We began with a helical minibinder of 94 residues, modelled against a bacterial copper chaperone. Every structure and binding effect described here was predicted by computation, and none was measured in a laboratory.

Target sequence: MTITLTVNGMNCGHCTQTITKAIMAIDAKATVETDIPSKTVKVSTEVDREKISAAVVDAGYDVLSIV

Starting binder: SLEAIVEAATNNQQLLDAMDRAIERLRLAANAARHDRRRLLEIVRQFERLIRHLERVAEQFREVDAEMHNHVESEVERLRRLRNRARRWVAANQ

The two are predicted to dock like this:
Amino acid sequence: MTITLTVNGMNCGHCTQTITKAIMAIDAKATVETDIPSKTVKVSTEVDREKISAAVVDAGYDVLSIV
Amino acid sequence: SLEAIVEAATNNQQLLDAMDRAIERLRLAANAARHDRRRLLEIVRQFERLIRHLERVAEQFREVDAEMHNHVESEVERLRRLRNRARRWVAANQ
């Protein structure tokens, strides 16, 4: 299952690493692709989208939308 | 103190790592104190001090290293979001 989050506050390579670590902490098998210009995080995971979003928010970022 | 941890850094990578450790410590402390209004208020004050410190650090990079300025500013914004969440928890515990 592929989830696309639009994330506010992801504006550097360090931020993308923090977000990736937060997602992998709840699903170590997830693959995470980030794109700073579009503010998107694409996640391949079996974990519920609400839990993925909550992990990103708990790490200190805003989730603007989930598709 | 968390400010002292950041100040001990001697290069850009050490600074990024120290900021991560300081922010993670505050995030975990706030989460653990979610229902303890008095402890959360103490943690909010720690967020505020660290934010002010990192704002000064970011300013030192403004004219010198735009990439590092962006990195530190991003961490300040992240800290502000976490501090604001902790403030909301304080209000919720009244």

The binder faced its target with helices 2 and 4. On helix 2, D20 hydrogen-bonded to target H14, while R27 formed a salt bridge and N31 a hydrogen bond with target D58. On helix 4, H71 rested against target C12, and S74 hydrogen-bonded to target N11. R78 and R81 lay across target G60 and Y61, hydrogen-bonding to the target backbone at A59 and G60, respectively. L82 also touched target G60, and R85 made a second salt bridge with target D58.

Each variant was built from, and compared with, the best design so far, which we will call the reference. Residues belong to the binder unless marked as the target's.

## Variant 1: L16S and R78S

With L16S and R78S together, predicted binding was much weaker. L16 had only grazed target H14, whereas R78 had supplied a backbone hydrogen bond and packing against target G60 and Y61. The variant could not be placed reliably on the target. Serine is probably too short to do the arginine's job, although either substitution could have contributed.

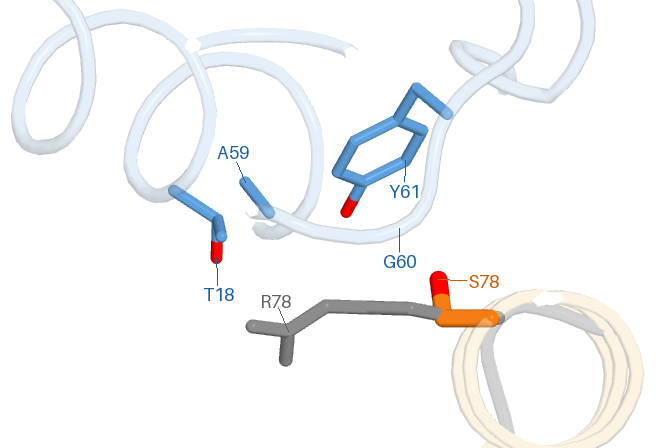
R78S is laid onto the earlier pose beside target T18, A59, G60 and Y61, with the old side chain gray, the new one orange and target residues blue. In every panel, a dashed line is a polar contact in that particular model; only those that persist from model to model count as bonds in the text.

## Variant 2: R27L

The R27L variant was predicted to bind more weakly. Leucine settled against target A59, and H71 gained contact with target H14, but both the salt bridge and N31's hydrogen bond to target D58 disappeared. The new packing apparently could not repay the loss of two polar partners for that carboxylate.

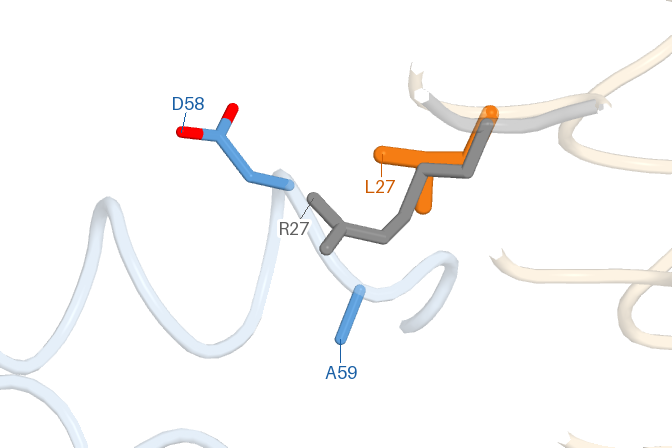
R27L is shown with target D58 and A59.

## Variant 3: N31G and R78Q

Pairing N31G with R78Q had a strongly negative predicted effect. The original residues had hydrogen-bonded to target D58 and the backbone of target A59, and no dependable pose emerged without them. Glycine can loosen a helix, and glutamine lacks arginine's reach and charge, so both were plausible causes.

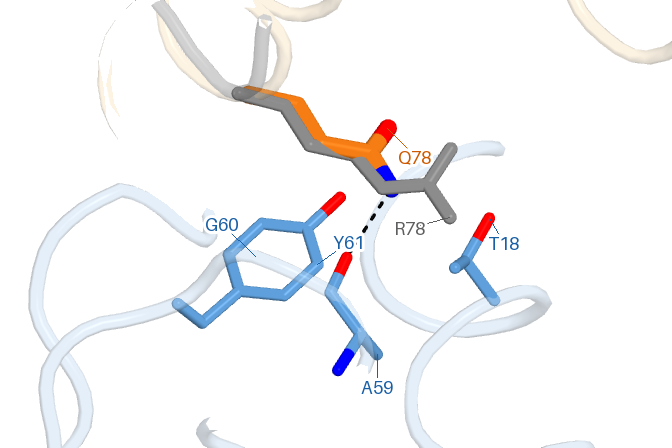
R78Q appears beside target T18, A59, G60 and Y61.

## Variant 4: N31E

On its own, N31E weakened predicted binding. Asparagine had hydrogen-bonded to target D58, but glutamate found no lasting partner, and R27 lost its salt bridge as well. A likely explanation is that placing one negative charge near another disturbed the whole polar cluster.

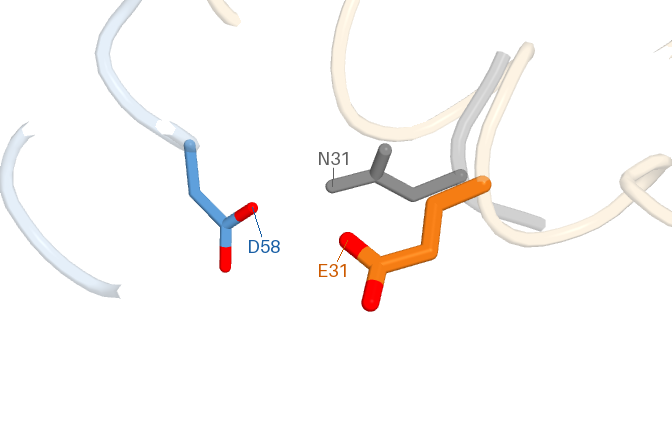
N31E is drawn with target D58.

## Variant 5: R27A and E75L

Next came R27A with E75L, and the predicted effect was negative. Alanine gave up the salt bridge to target D58, and N31's hydrogen bond again went with it, suggesting that R27 helped hold its neighbor in place. E75 had brushed target H14 and Y61, while leucine brushed only the histidine. H71 also lost contact with target C12, and R81 with target Y61.

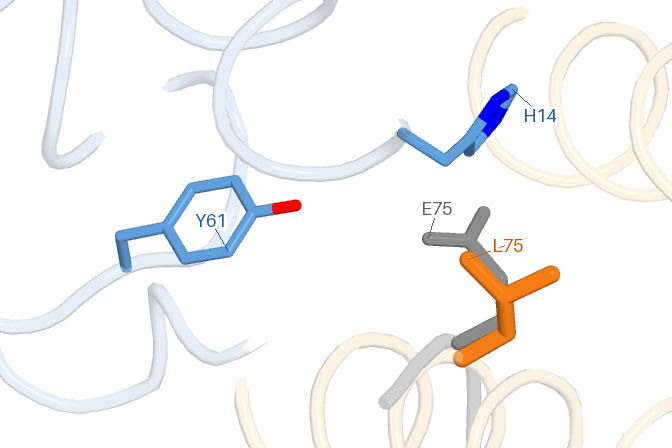
E75L is shown near target H14 and Y61.

## Variant 6: R81L

The single substitution R81L made predicted binding much weaker. Arginine had covered target G60 and Y61 while hydrogen-bonding to the glycine's backbone, and its replacement left the binder's position uncertain. Leucine offers a nonpolar surface but no side-chain donor, so this site seemed to need arginine's length and polar tip.

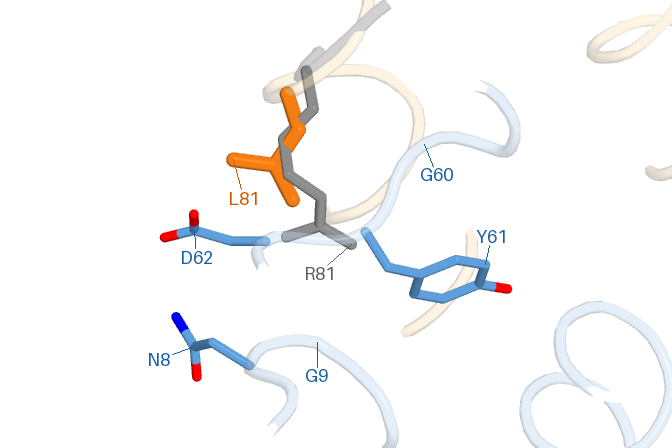
R81L appears with target N8, G9, G60, Y61 and D62.

## Variant 7: R78Y and R81K

A variant carrying R78Y and R81K was predicted to bind far more weakly. Both arginines that had bonded to the target backbone were gone, and there was no trustworthy pose to inspect. Lysine preserved the charge at position 81, but its single amino group, the rigid tyrosine ring, or both may have fitted poorly.

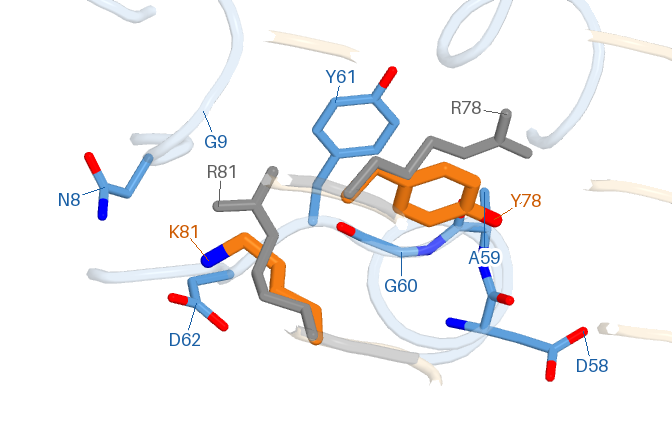
R78Y and R81K are overlaid on the earlier pose, with target residues including A59, G60 and Y61.

## Variant 8: E75D and R85V

Predicted binding was much weaker after E75D and R85V. E75 had made only glancing contacts with target H14 and Y61, while R85 had formed a salt bridge with target D58. The new complex was too uncertain to interpret. Losing that charge pair is a reasonable explanation, though both new residues also suit helices less well.

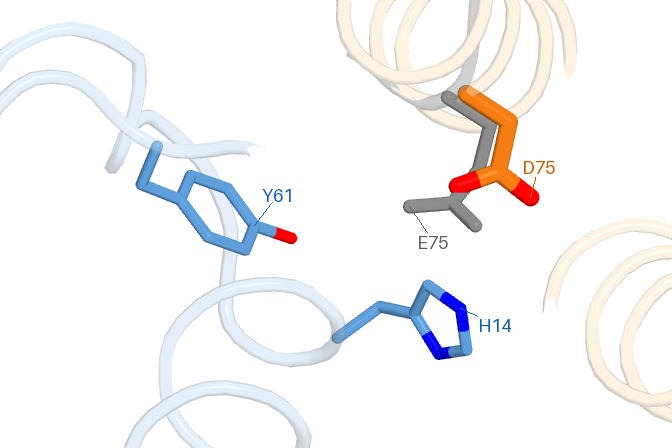
E75D is drawn beside target H14 and Y61.

## Variant 9: T10Q and N70H

With T10Q and N70H, the binder was predicted to bind more tightly. Position 10, in a loop, had no persistent target contact before or after. N70 had none either, but histidine lay against target N11 and hydrogen-bonded to its backbone. That makes N70H the likelier contributor, although it was not tested alone. Both substitutions were carried forward in the new reference.

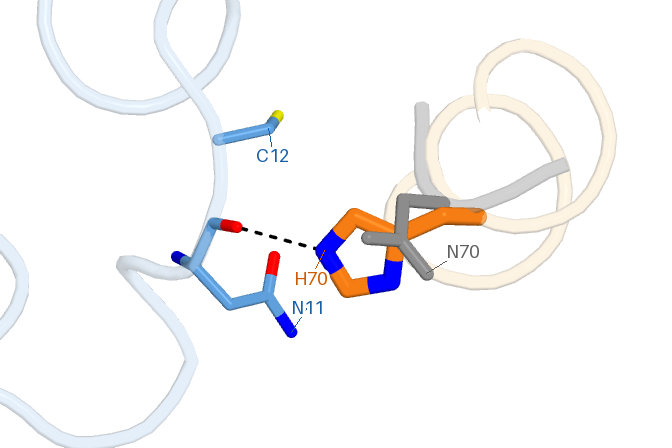
N70H is shown with target N11 and C12.

## Variant 10: N31R and H70E

Combining N31R with H70E gave weaker predicted binding. R31 replaced a hydrogen bond to target D58 with a salt bridge, but R27 lost its own, as though the arginines competed. Meanwhile, glutamate at position 70 lost the backbone hydrogen bond and only skimmed target N11.

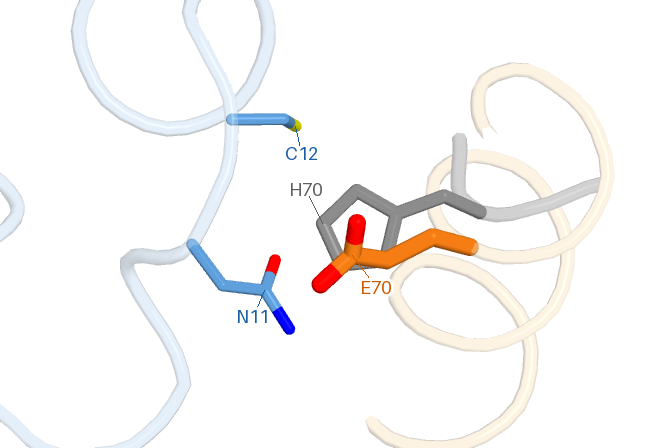
H70E appears beside target N11 and C12.

## Variant 11: H70S and S74T

The predicted effect of H70S with S74T was strongly negative. Both hydrogen bonds to target N11 vanished: S70 made no sustained contact, and T74 merely grazed target G9, N11 and C15. R85 also lost packing against target D58. Serine may have been too short, and threonine's extra methyl group may have misdirected its hydroxyl.

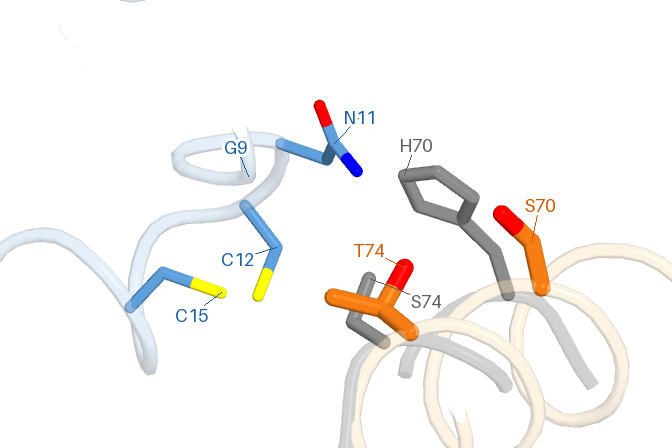
S74T and H70S are drawn with target G9, N11, C12 and C15.

## Variant 12: R78M and L82Q

Together, R78M and L82Q left predicted binding much weaker. Both original residues had leaned on target G60, and no reliable arrangement was found for their replacements. Methionine cannot donate arginine's hydrogen bond to target A59, while glutamine makes a nonpolar contact site polar. Either could have mattered.

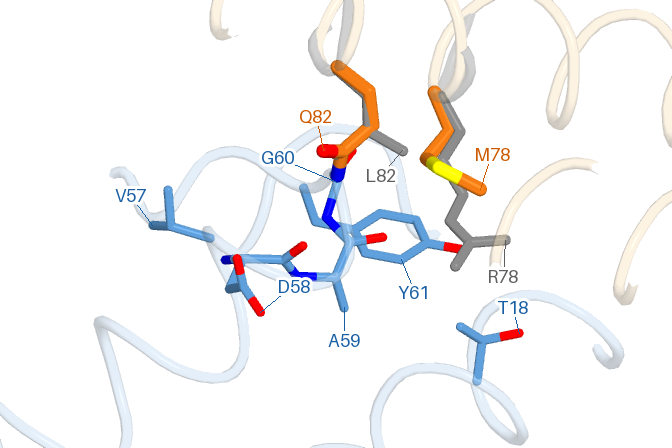
R78M and L82Q are placed on the earlier pose beside target T18 and V57 through Y61.

## Variant 13: L16P and R78N

The binder with L16P and R78N was predicted to bind far more weakly, and its placement was unresolved. L16 had scarcely touched target H14, but proline could have distorted helix 2. Asparagine was probably too short to reproduce R78's contacts with target A59, G60 and Y61.

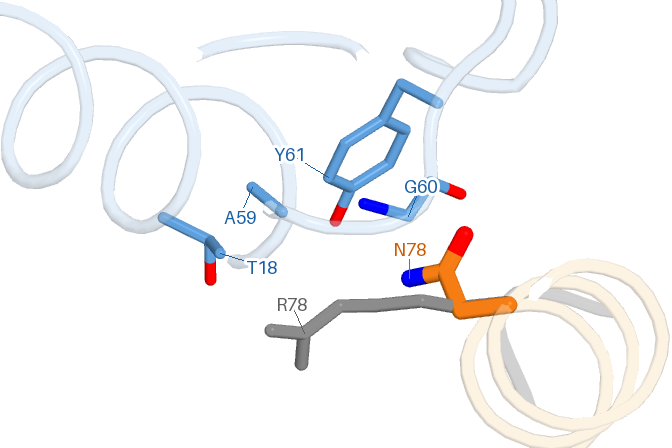
R78N is overlaid on the earlier pose with target T18, A59, G60 and Y61.

## Variant 14: R81K and R85M

For R81K with R85M, the predicted effect was strongly negative. The arginines had provided a hydrogen bond to target G60 and a salt bridge to target D58, and the variant yielded no convincing pose. Both replacements are long and flexible, which suggests that at least one guanidinium group mattered beyond its reach.

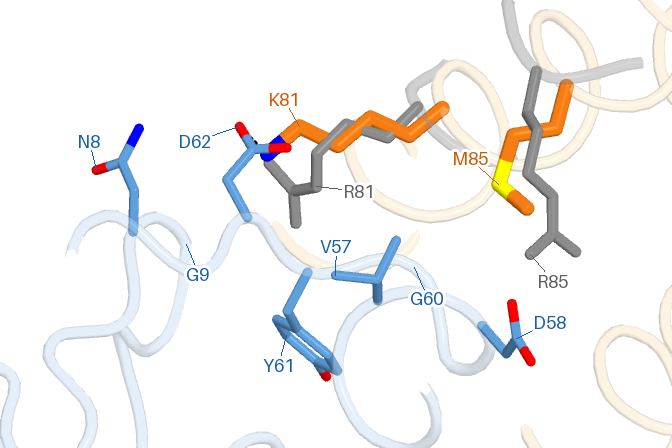
R81K and R85M appear with target residues including D58, G60 and Y61.

## Variant 15: E63R

E63R left predicted binding essentially unchanged. Neither side chain at this loop position engaged the target consistently, which probably explains why a charge reversal was tolerated. The substitution was not kept.

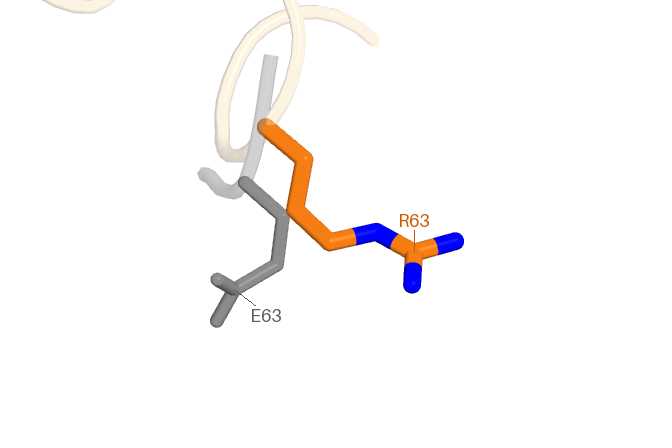
E63R is shown with no target residue close enough to draw.

## Variant 16: R21E

The opposite reversal, R21E, had a roughly neutral predicted effect. Although position 21 sat on helix 2, next to D20, neither arginine nor glutamate held a target contact there. The reference stayed as it was.

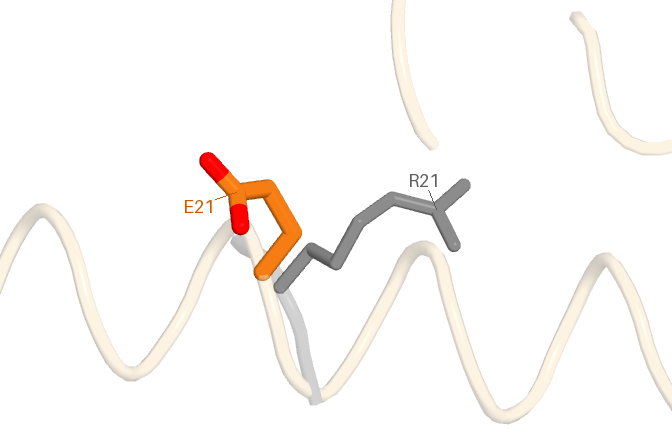
R21E appears without target residues, since none lies near enough.

## Variant 17: H70L and R81Q

Predicted binding became much weaker with H70L and R81Q. Leucine lost hold of target N11, and glutamine only brushed target G60 and D62, where arginine had packed on target G60 and Y61. R85 also stopped packing against target D58. Losing two hydrogen bonds to the target backbone, at separate points along helix 4, probably contributed.

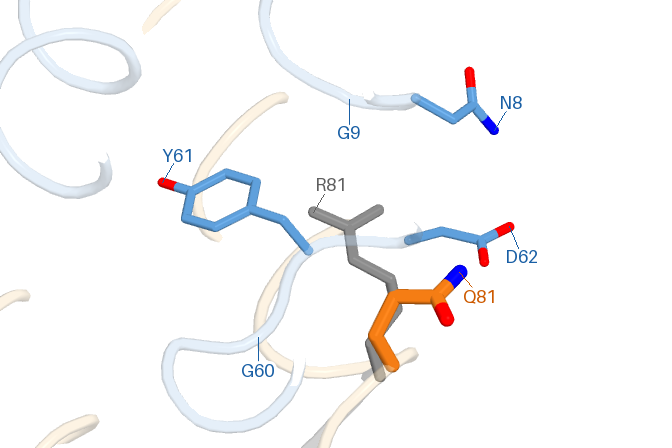
R81Q is drawn with target N8, G9, G60, Y61 and D62.

## Variant 18: R27H

By itself, R27H had a strongly negative predicted effect. Arginine had both touched and formed a salt bridge with target D58, and histidine gave no dependable pose. Being shorter and mostly uncharged, it was probably a poor partner for aspartate. The contacts did not explain why the setback exceeded those seen with leucine or alanine.

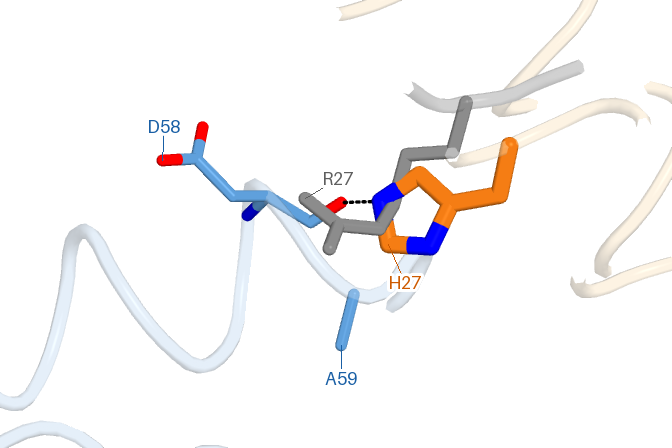
R27H is shown beside target D58 and A59.

## Variant 19: H71V

With H71V, the binder was predicted to bind much more tightly. Histidine had rested on target C12, whereas valine contacted both target C12 and H14, and L16 now packed against target H14 too. A compact nonpolar side chain may have let these surfaces fit together more closely. This variant became the reference.

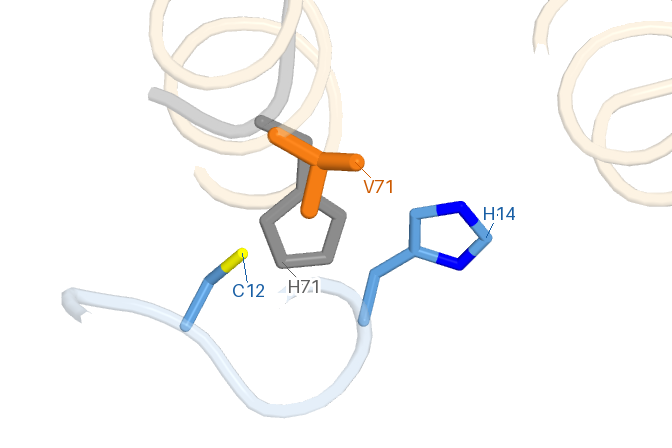
H71V appears with target C12 and H14.

## The final design

The best design overall carried T10Q, N70H and H71V. Its predicted binding was much stronger than that of the starting binder, and its interface was modelled with confidence.

Final binder: SLEAIVEAAQNNQQLLDAMDRAIERLRLAANAARHDRRRLLEIVRQFERLIRHLERVAEQFREVDAEMHHVVESEVERLRRLRNRARRWVAANQ

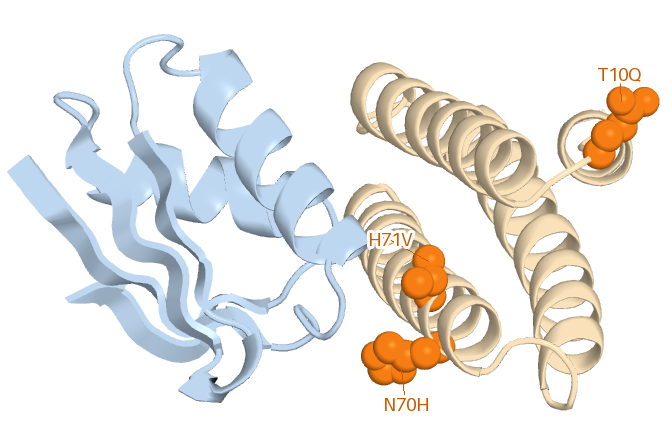
The whole final complex is shown with the target pale blue, the binder pale orange and side chains that differ from the start as orange spheres.

## What this target wants

Around target D58, the predictions favored positive charges and a neutral hydrogen-bond donor, supplied by R27, R85 and N31. Along target A59, G60 and Y61, they favored arginines at 78 and 81, which could cover the surface while bonding to its backbone, with nonpolar L82 alongside. Single substitutions supported R27, N31 and R81 directly, whereas R78, L82 and R85 were only changed in pairs.

Near target N11, the favored residues were H70 and S74, each offering a hydrogen bond, again on evidence from pairs. Against target C12 and H14, a small nonpolar side chain at 71 gave the clearest predicted gain. In the final model, L16 and E75 also packed against target H14, and D20 hydrogen-bonded to it.

The predictions argued against shortening or neutralizing the interface arginines, placing an acid beside target D58, or giving up hydrogen bonds to the target backbone. Charge reversals at 21 and 63 made little difference. Overall, they favored keeping the polar network intact while improving the fit around target N11, C12 and H14.